The target was a bacterial PIN domain-containing protein, and the sequence used may represent just one domain of it. Its site was a mostly helical surface where small and hydrophobic side chains lay among charged ones.

Target sequence: MSLILDAGALIAVERGDRDTAAVIEAARQQEQRVVFVPAGVVGQVWRGGGRQARLARLLHARGVVVEPLTDIGARAAGVLCGSAGTTDVVDASVVLAARRHRATVVSSDRGDLQILDPRLLLVDC

Starting binder, a 72-residue minibinder: EPDDDDGFFDDLLDSMTAAELRSLARTLISLARQMPDDSPENREFKRGLRKVALRVLKAARAKAARDGDDSA

The site centred on the target's helical stretch from Arg18 to Gln29, together with helical Val13, Arg54, Arg57 and Leu58, and loop residues Met1, Gly16, Asp17 and Gln30. All structures and changes in binding described here were computed, not measured. Each variant was made from the working design, the best one up to that point, and compared with it. The starting binder could not be placed on the target with confidence.

## Variant 1: F9I

F9I replaced an aromatic ring in the binder's first helix with a smaller, branched side chain. Phe9 had no contacts that could be trusted. The variant's predicted affinity sank below that of the working design. Its placement was also uncertain, so contacts offered no explanation, and Phe9 stayed.

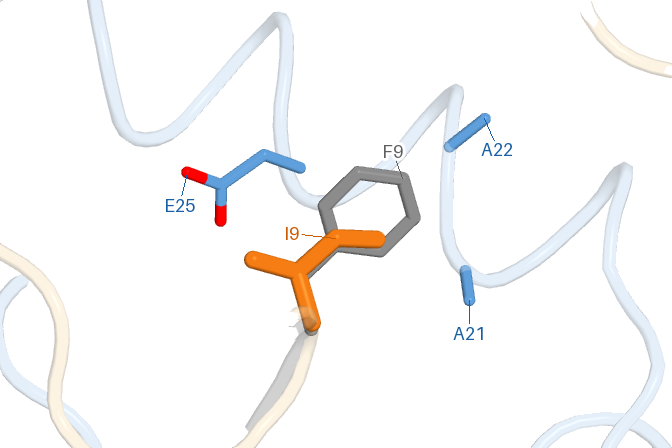
F9I beside target Ala21, Ala22 and Glu25, with the old side chain in gray, the new one in orange and target residues in blue. Throughout, dashed lines are the polar contacts of just the one model drawn; only those that persist from model to model count as bonds in the text.

## Variant 2: R55V

R55V exchanged a long, positive side chain in the binder's third helix, with no established partner, for a short hydrophobic one. The substitution was predicted to be detrimental to binding. No reliable complex emerged to show whether charge, reach or valine's poorer fit to helices was responsible. Arg55 was retained.

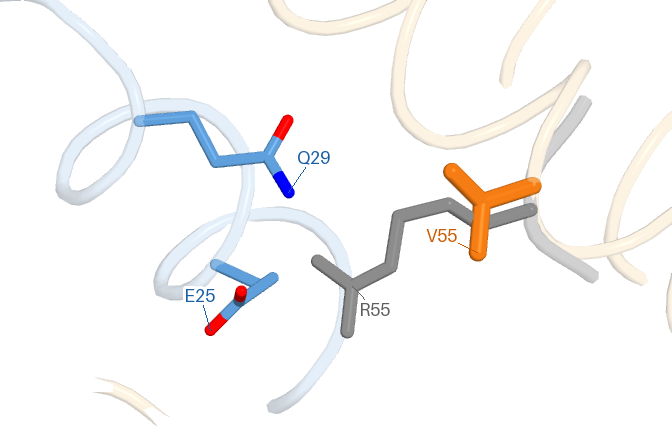
R55V with target Glu25 and Gln29.

## Variant 3: R55Q

R55Q swapped the same arginine, its contacts still unknown, for a polar but neutral residue. In the model, this variant engaged the target less strongly than the working design did, and was set aside. Its position on the target was unresolved, but both replacements had removed a positive charge, hinting that the charge was useful.

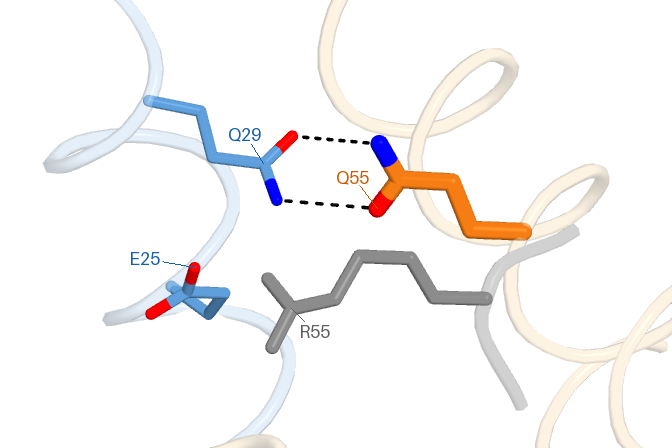
R55Q with target Glu25 and Gln29.

## Variant 4: F9R

F9R put a flexible, charged side chain in place of binder Phe9, which still had no defined partners. The variant was expected to bind less strongly than the working design. With no dependable arrangement of the two chains, the cause remained open, and the substitution was dropped.

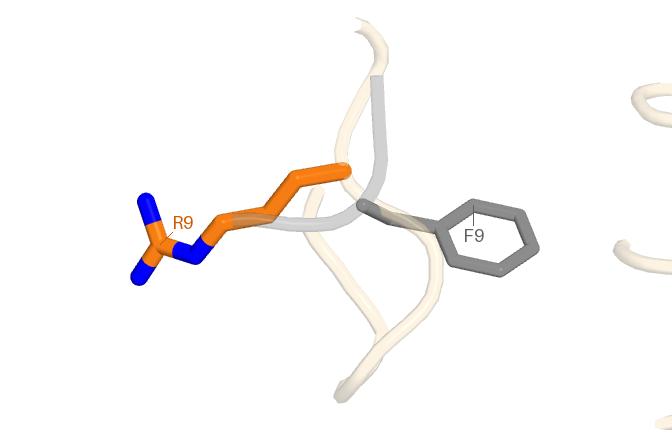
F9R, with the old binder laid onto the new pose and no target residue near enough to draw.

## Variant 5: F9W

F9W enlarged the ring at that same unplaced position. Predicted binding weakened, and the binder again found no convincing orientation. Smaller, larger and charged residues had all fallen short, suggesting that phenylalanine's particular size and shape mattered. It remained in the working design.

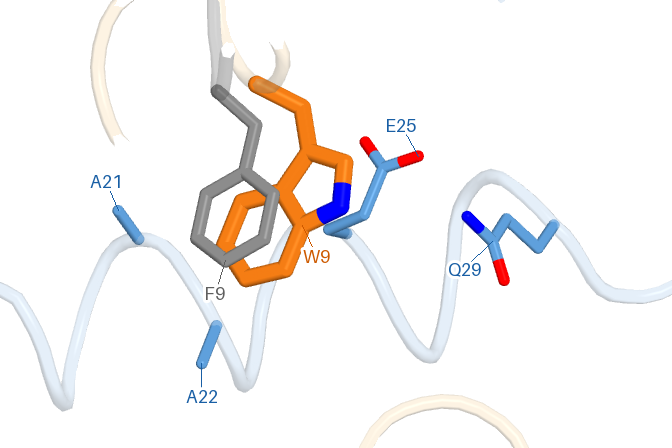
F9W with target Ala21, Ala22, Glu25 and Gln29.

## Variant 6: L49Y

L49Y introduced a bulky, hydroxyl-bearing ring into the binder's third helix, where Leu49 had no assignable target contacts. Computed affinity fell below that of the working design. The complex was too uncertain to reveal why, and Leu49 was kept.

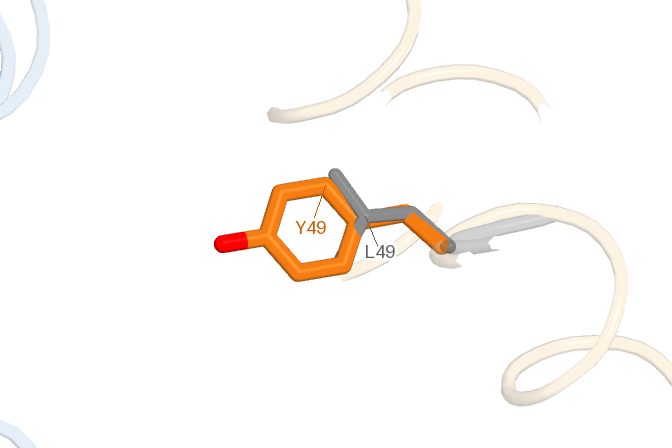
L49Y, with the old binder superimposed on the new pose and no target residue close enough to show.

## Variant 7: D3E

D3E lengthened an acidic side chain in the binder's N-terminal loop, where the partners of Asp3, if any, were unknown. The prediction was roughly neutral for binding. Glu3 made no lasting contact with the target, as might be expected of a conservative change in a flexible tail. It was not adopted.

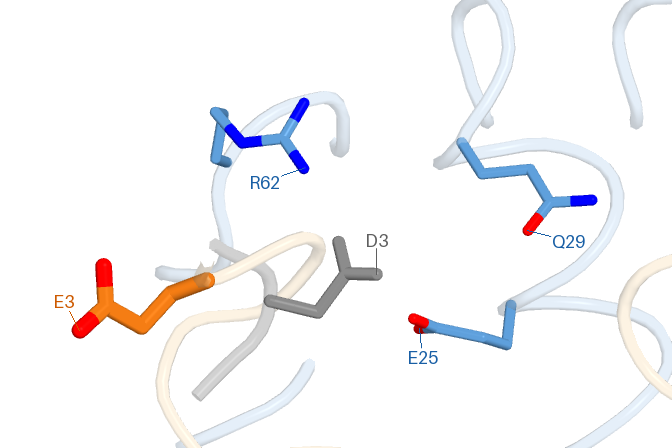
D3E with target Glu25, Gln29 and Arg62.

## Variant 8: E44P

E44P placed proline near the start of the binder's third helix, replacing a glutamate with no reliably modelled contacts. The variant was predicted to engage the target more strongly than the working design did. Pro44 rested against target Gln30. Proline is often tolerated early in a helix, and its compact ring may have suited this edge of the site better than a charged side chain. E44P joined the working design.

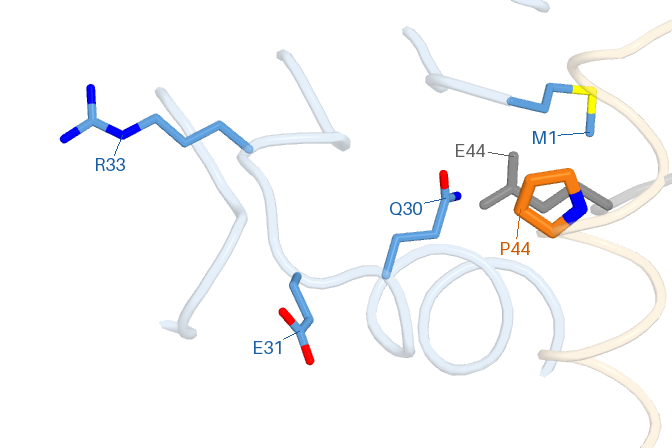
E44P with target Met1, Gln30, Glu31 and Arg33.

## Variant 9: G48Y

G48Y added a large ring to the binder's third helix, where Gly48 had grazed target Ala26 and Gln29. The variant was expected to bind far less strongly than the working design, and it could no longer be confidently positioned. Glycine probably let the two helices approach closely, leaving no room for tyrosine. Gly48 stayed.

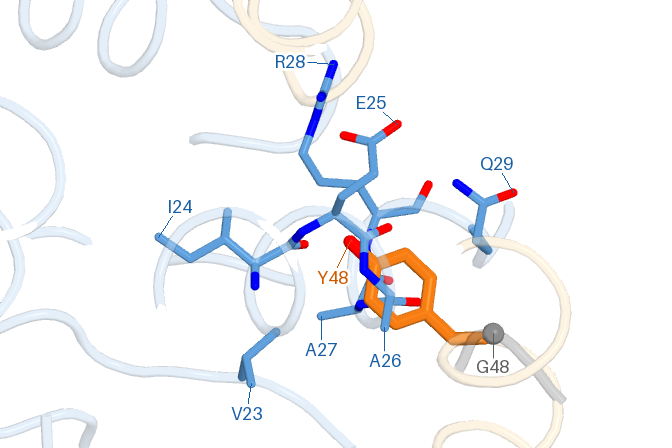
G48Y laid onto the earlier design's pose, with target residues Val23 through Gln29.

## Variant 10: K51P

K51P put proline in the middle of the binder's third helix, replacing a lysine that only brushed target Gln29. Predicted binding weakened sharply, and no trustworthy complex remained. Since lysine had touched so little, the likelier cause was distortion of the helix: proline this far in breaks the backbone hydrogen bonding. The variant was discarded.

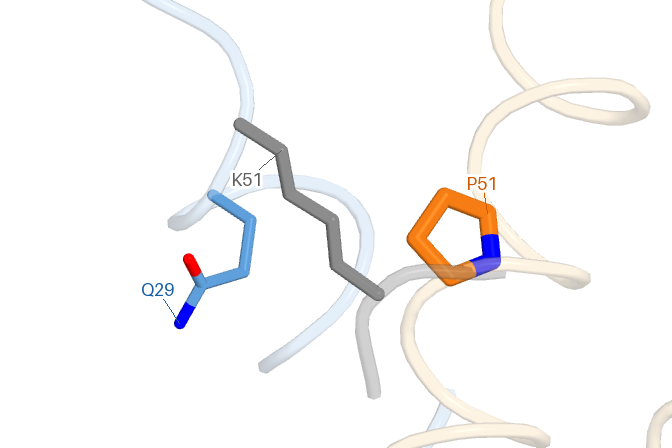
K51P with target Gln29.

## Variant 11: S15E

S15E added a negative charge to the binder's first helix, where Ser15 had no consistent contact with the target. Predicted affinity rose far above that of the working design. Glu15 formed a salt bridge with target Arg54. Glutamate apparently supplied both the reach and the complementary charge that serine lacked, and it was carried forward alongside Pro44.

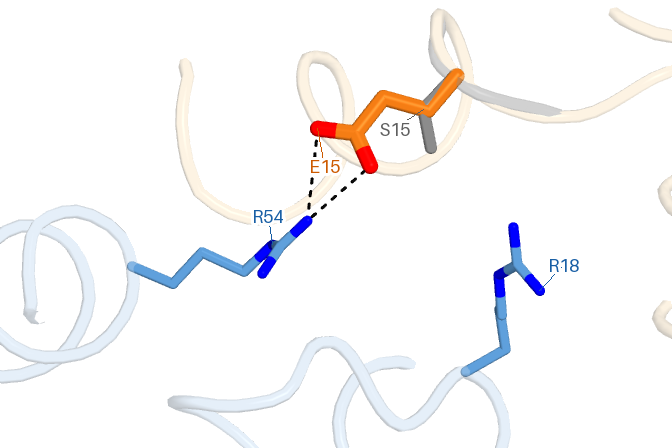
S15E with target Arg18 and Arg54.

## Variant 12: T27R

T27R brought a long, positive side chain to the binder's second helix, where Thr27 had made only glancing contact with target Asp19. The substitution was computed to be beneficial for binding. Arg27 lay against Asp19 and formed a salt bridge with it, the likely source of the gain.

Elsewhere, binder Leu24 met target Asp19 and binder Met35 met target Met1, while binder Phe8 took over from Asp11 in nestling against target Arg57. T27R entered the working design.

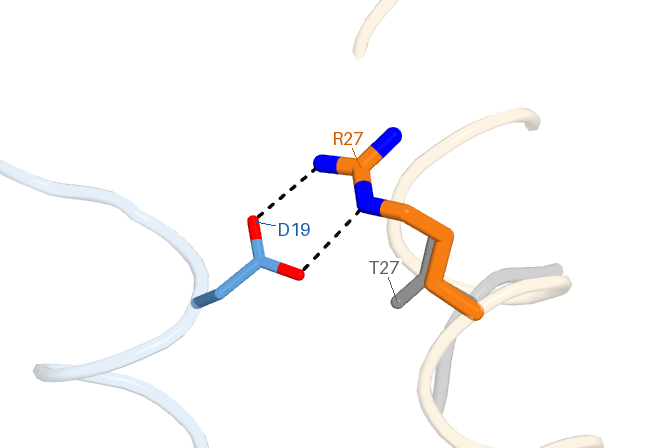
T27R with target Asp19.

## Variant 13: D5G

D5G removed an acidic side chain from the binder's N-terminal loop, where Asp5 had no steady partner on the target. The modelled variant engaged the target about as strongly as the working design did.

Gly5 skimmed target Arg57, His60 and Ala61, while binder Asp6 gained contact with target Arg62 and binder Leu49 with target Val23. However, binder Met35 lost its contact with target Met1, binder Glu41 its backbone hydrogen bond to that residue, and binder Pro44 its contact with target Gln30. The gains and losses may have cancelled, and Asp5 was retained.

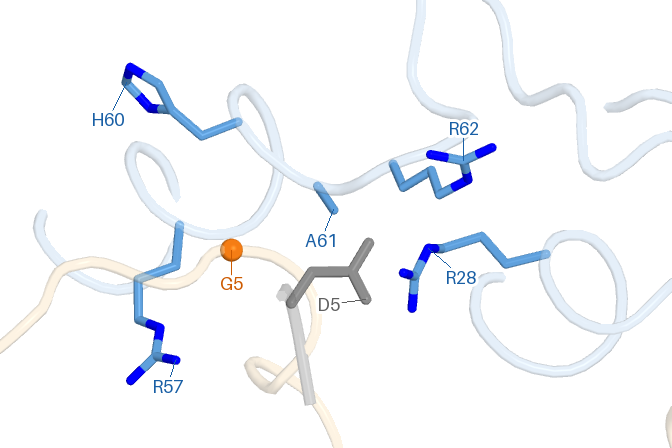
D5G with target Arg28, Arg57, His60, Ala61 and Arg62.

## Variant 14: F8K

F8K substituted lysine for a ring in the binder's first helix that had nestled among target Val13, Ala21, Ile24, Arg57 and Leu58. The variant was predicted to bind less strongly than the working design.

Lys8 touched only Arg57. The salt bridges from binder Asp11 and Glu15 to target Arg57 and Arg54 disappeared, as did the contact of binder Leu12 with target Gly16. Binder Asp6 came near the like-charged target Glu25, and binder Leu31 and Glu41 reached target Val123 and Arg102, outside the site. Losing a hydrophobic anchor had probably let the binder shift. Phe8 was kept.

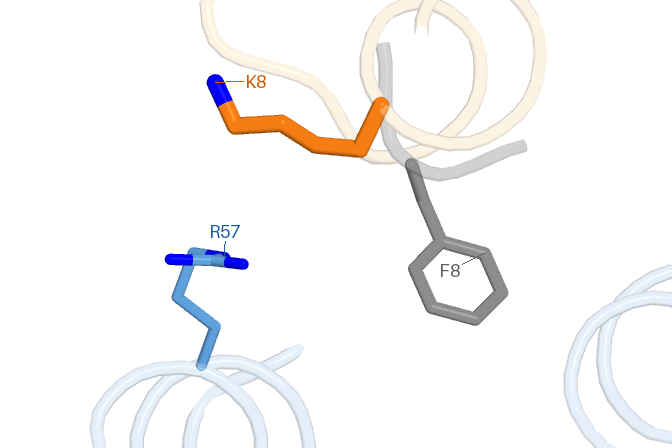
F8K with target Arg57, the old binder laid onto the new pose.

## Variant 15: P2A

P2A relaxed the backbone at the tip of the binder's N-terminal loop, where Pro2 had no persistent target contact. Predicted binding was essentially unchanged. Ala2 likewise found no regular partner, so this position seemed to lie outside the interface. The substitution was not taken up.

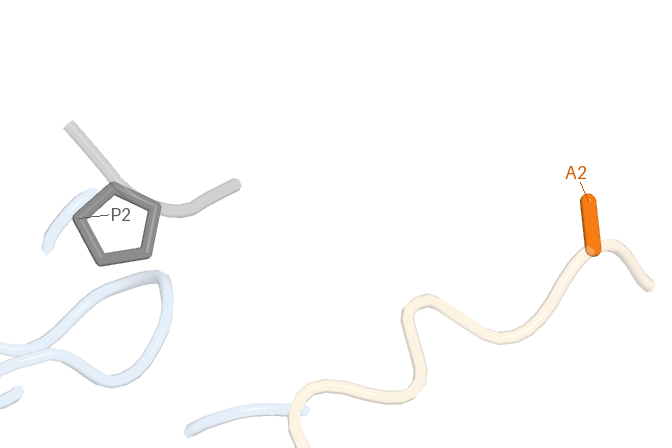
P2A, with the old binder overlaid on the new pose and no target residue within drawing range.

## Variant 16: F9R

F9R was tried again, now in a binder whose Phe9 lay across target Ala21, Ala22 and Glu25. Predicted affinity sank far below that of the working design.

Arg9 held no stable contact, even with the acidic Glu25. Binder Phe8 slipped away from target Val13, Ile24 and Arg57 and touched Ala22, while binder Asp6 met target Arg28 and came close to the like charge of Glu25. Phenylalanine probably fitted the shallow alanine surface and helped seat its neighbour, a reading consistent with the earlier isoleucine, arginine and tryptophan results. Phe9 stayed.

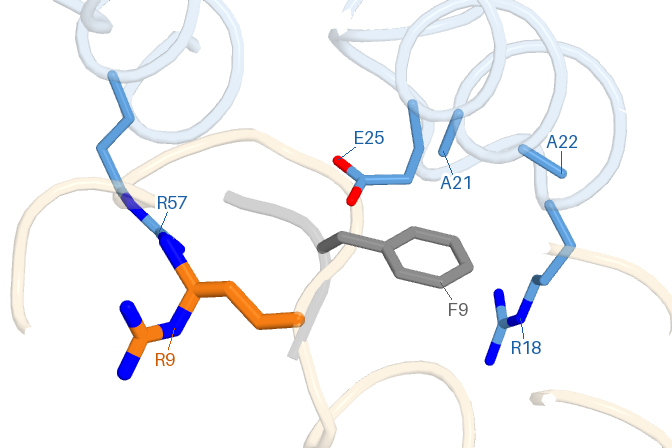
F9R with target Arg18, Ala21, Ala22, Glu25 and Arg57.

## What the predictions favored

The best design overall combined E44P, S15E and T27R. It had a confidently modelled interface and was predicted to bind far better than the starting binder.

Final sequence: EPDDDDGFFDDLLDEMTAAELRSLARRLISLARQMPDDSPENRPFKRGLRKVALRVLKAARAKAARDGDDSA

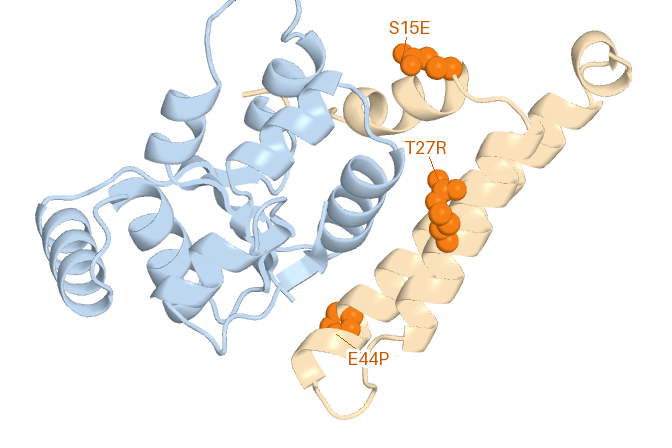
The whole final complex, with the target in pale blue, the binder in pale orange and the side chains that differ from the start as orange spheres.

The predictions favored a hydrophobic centre built on binder Phe8, among target Val13, Ala21, Ile24 and Leu58, and binder Phe9, over target Ala21 and Ala22. Binder Leu28, Phe45, Leu49 and Val52 extended this cover along the target helix from Ala22 to Gln29, although only Leu49 among them was varied. Compact Pro44 suited the edge at target Gln30, near where binder Met35, Glu41 and Phe45 met target Met1.

Around that centre, the models favored complementary charges: acidic binder Glu15 and Asp11 for target Arg54 and Arg57, and basic binder Arg27 and Arg55 for target Asp19 and Glu25. Substitutions at binder positions 2, 3 and 5 made little difference. The predictions argued against replacing either anchoring phenylalanine, removing the charge at position 55, putting a bulky tyrosine at 48 or 49, or placing proline in the middle of the third helix.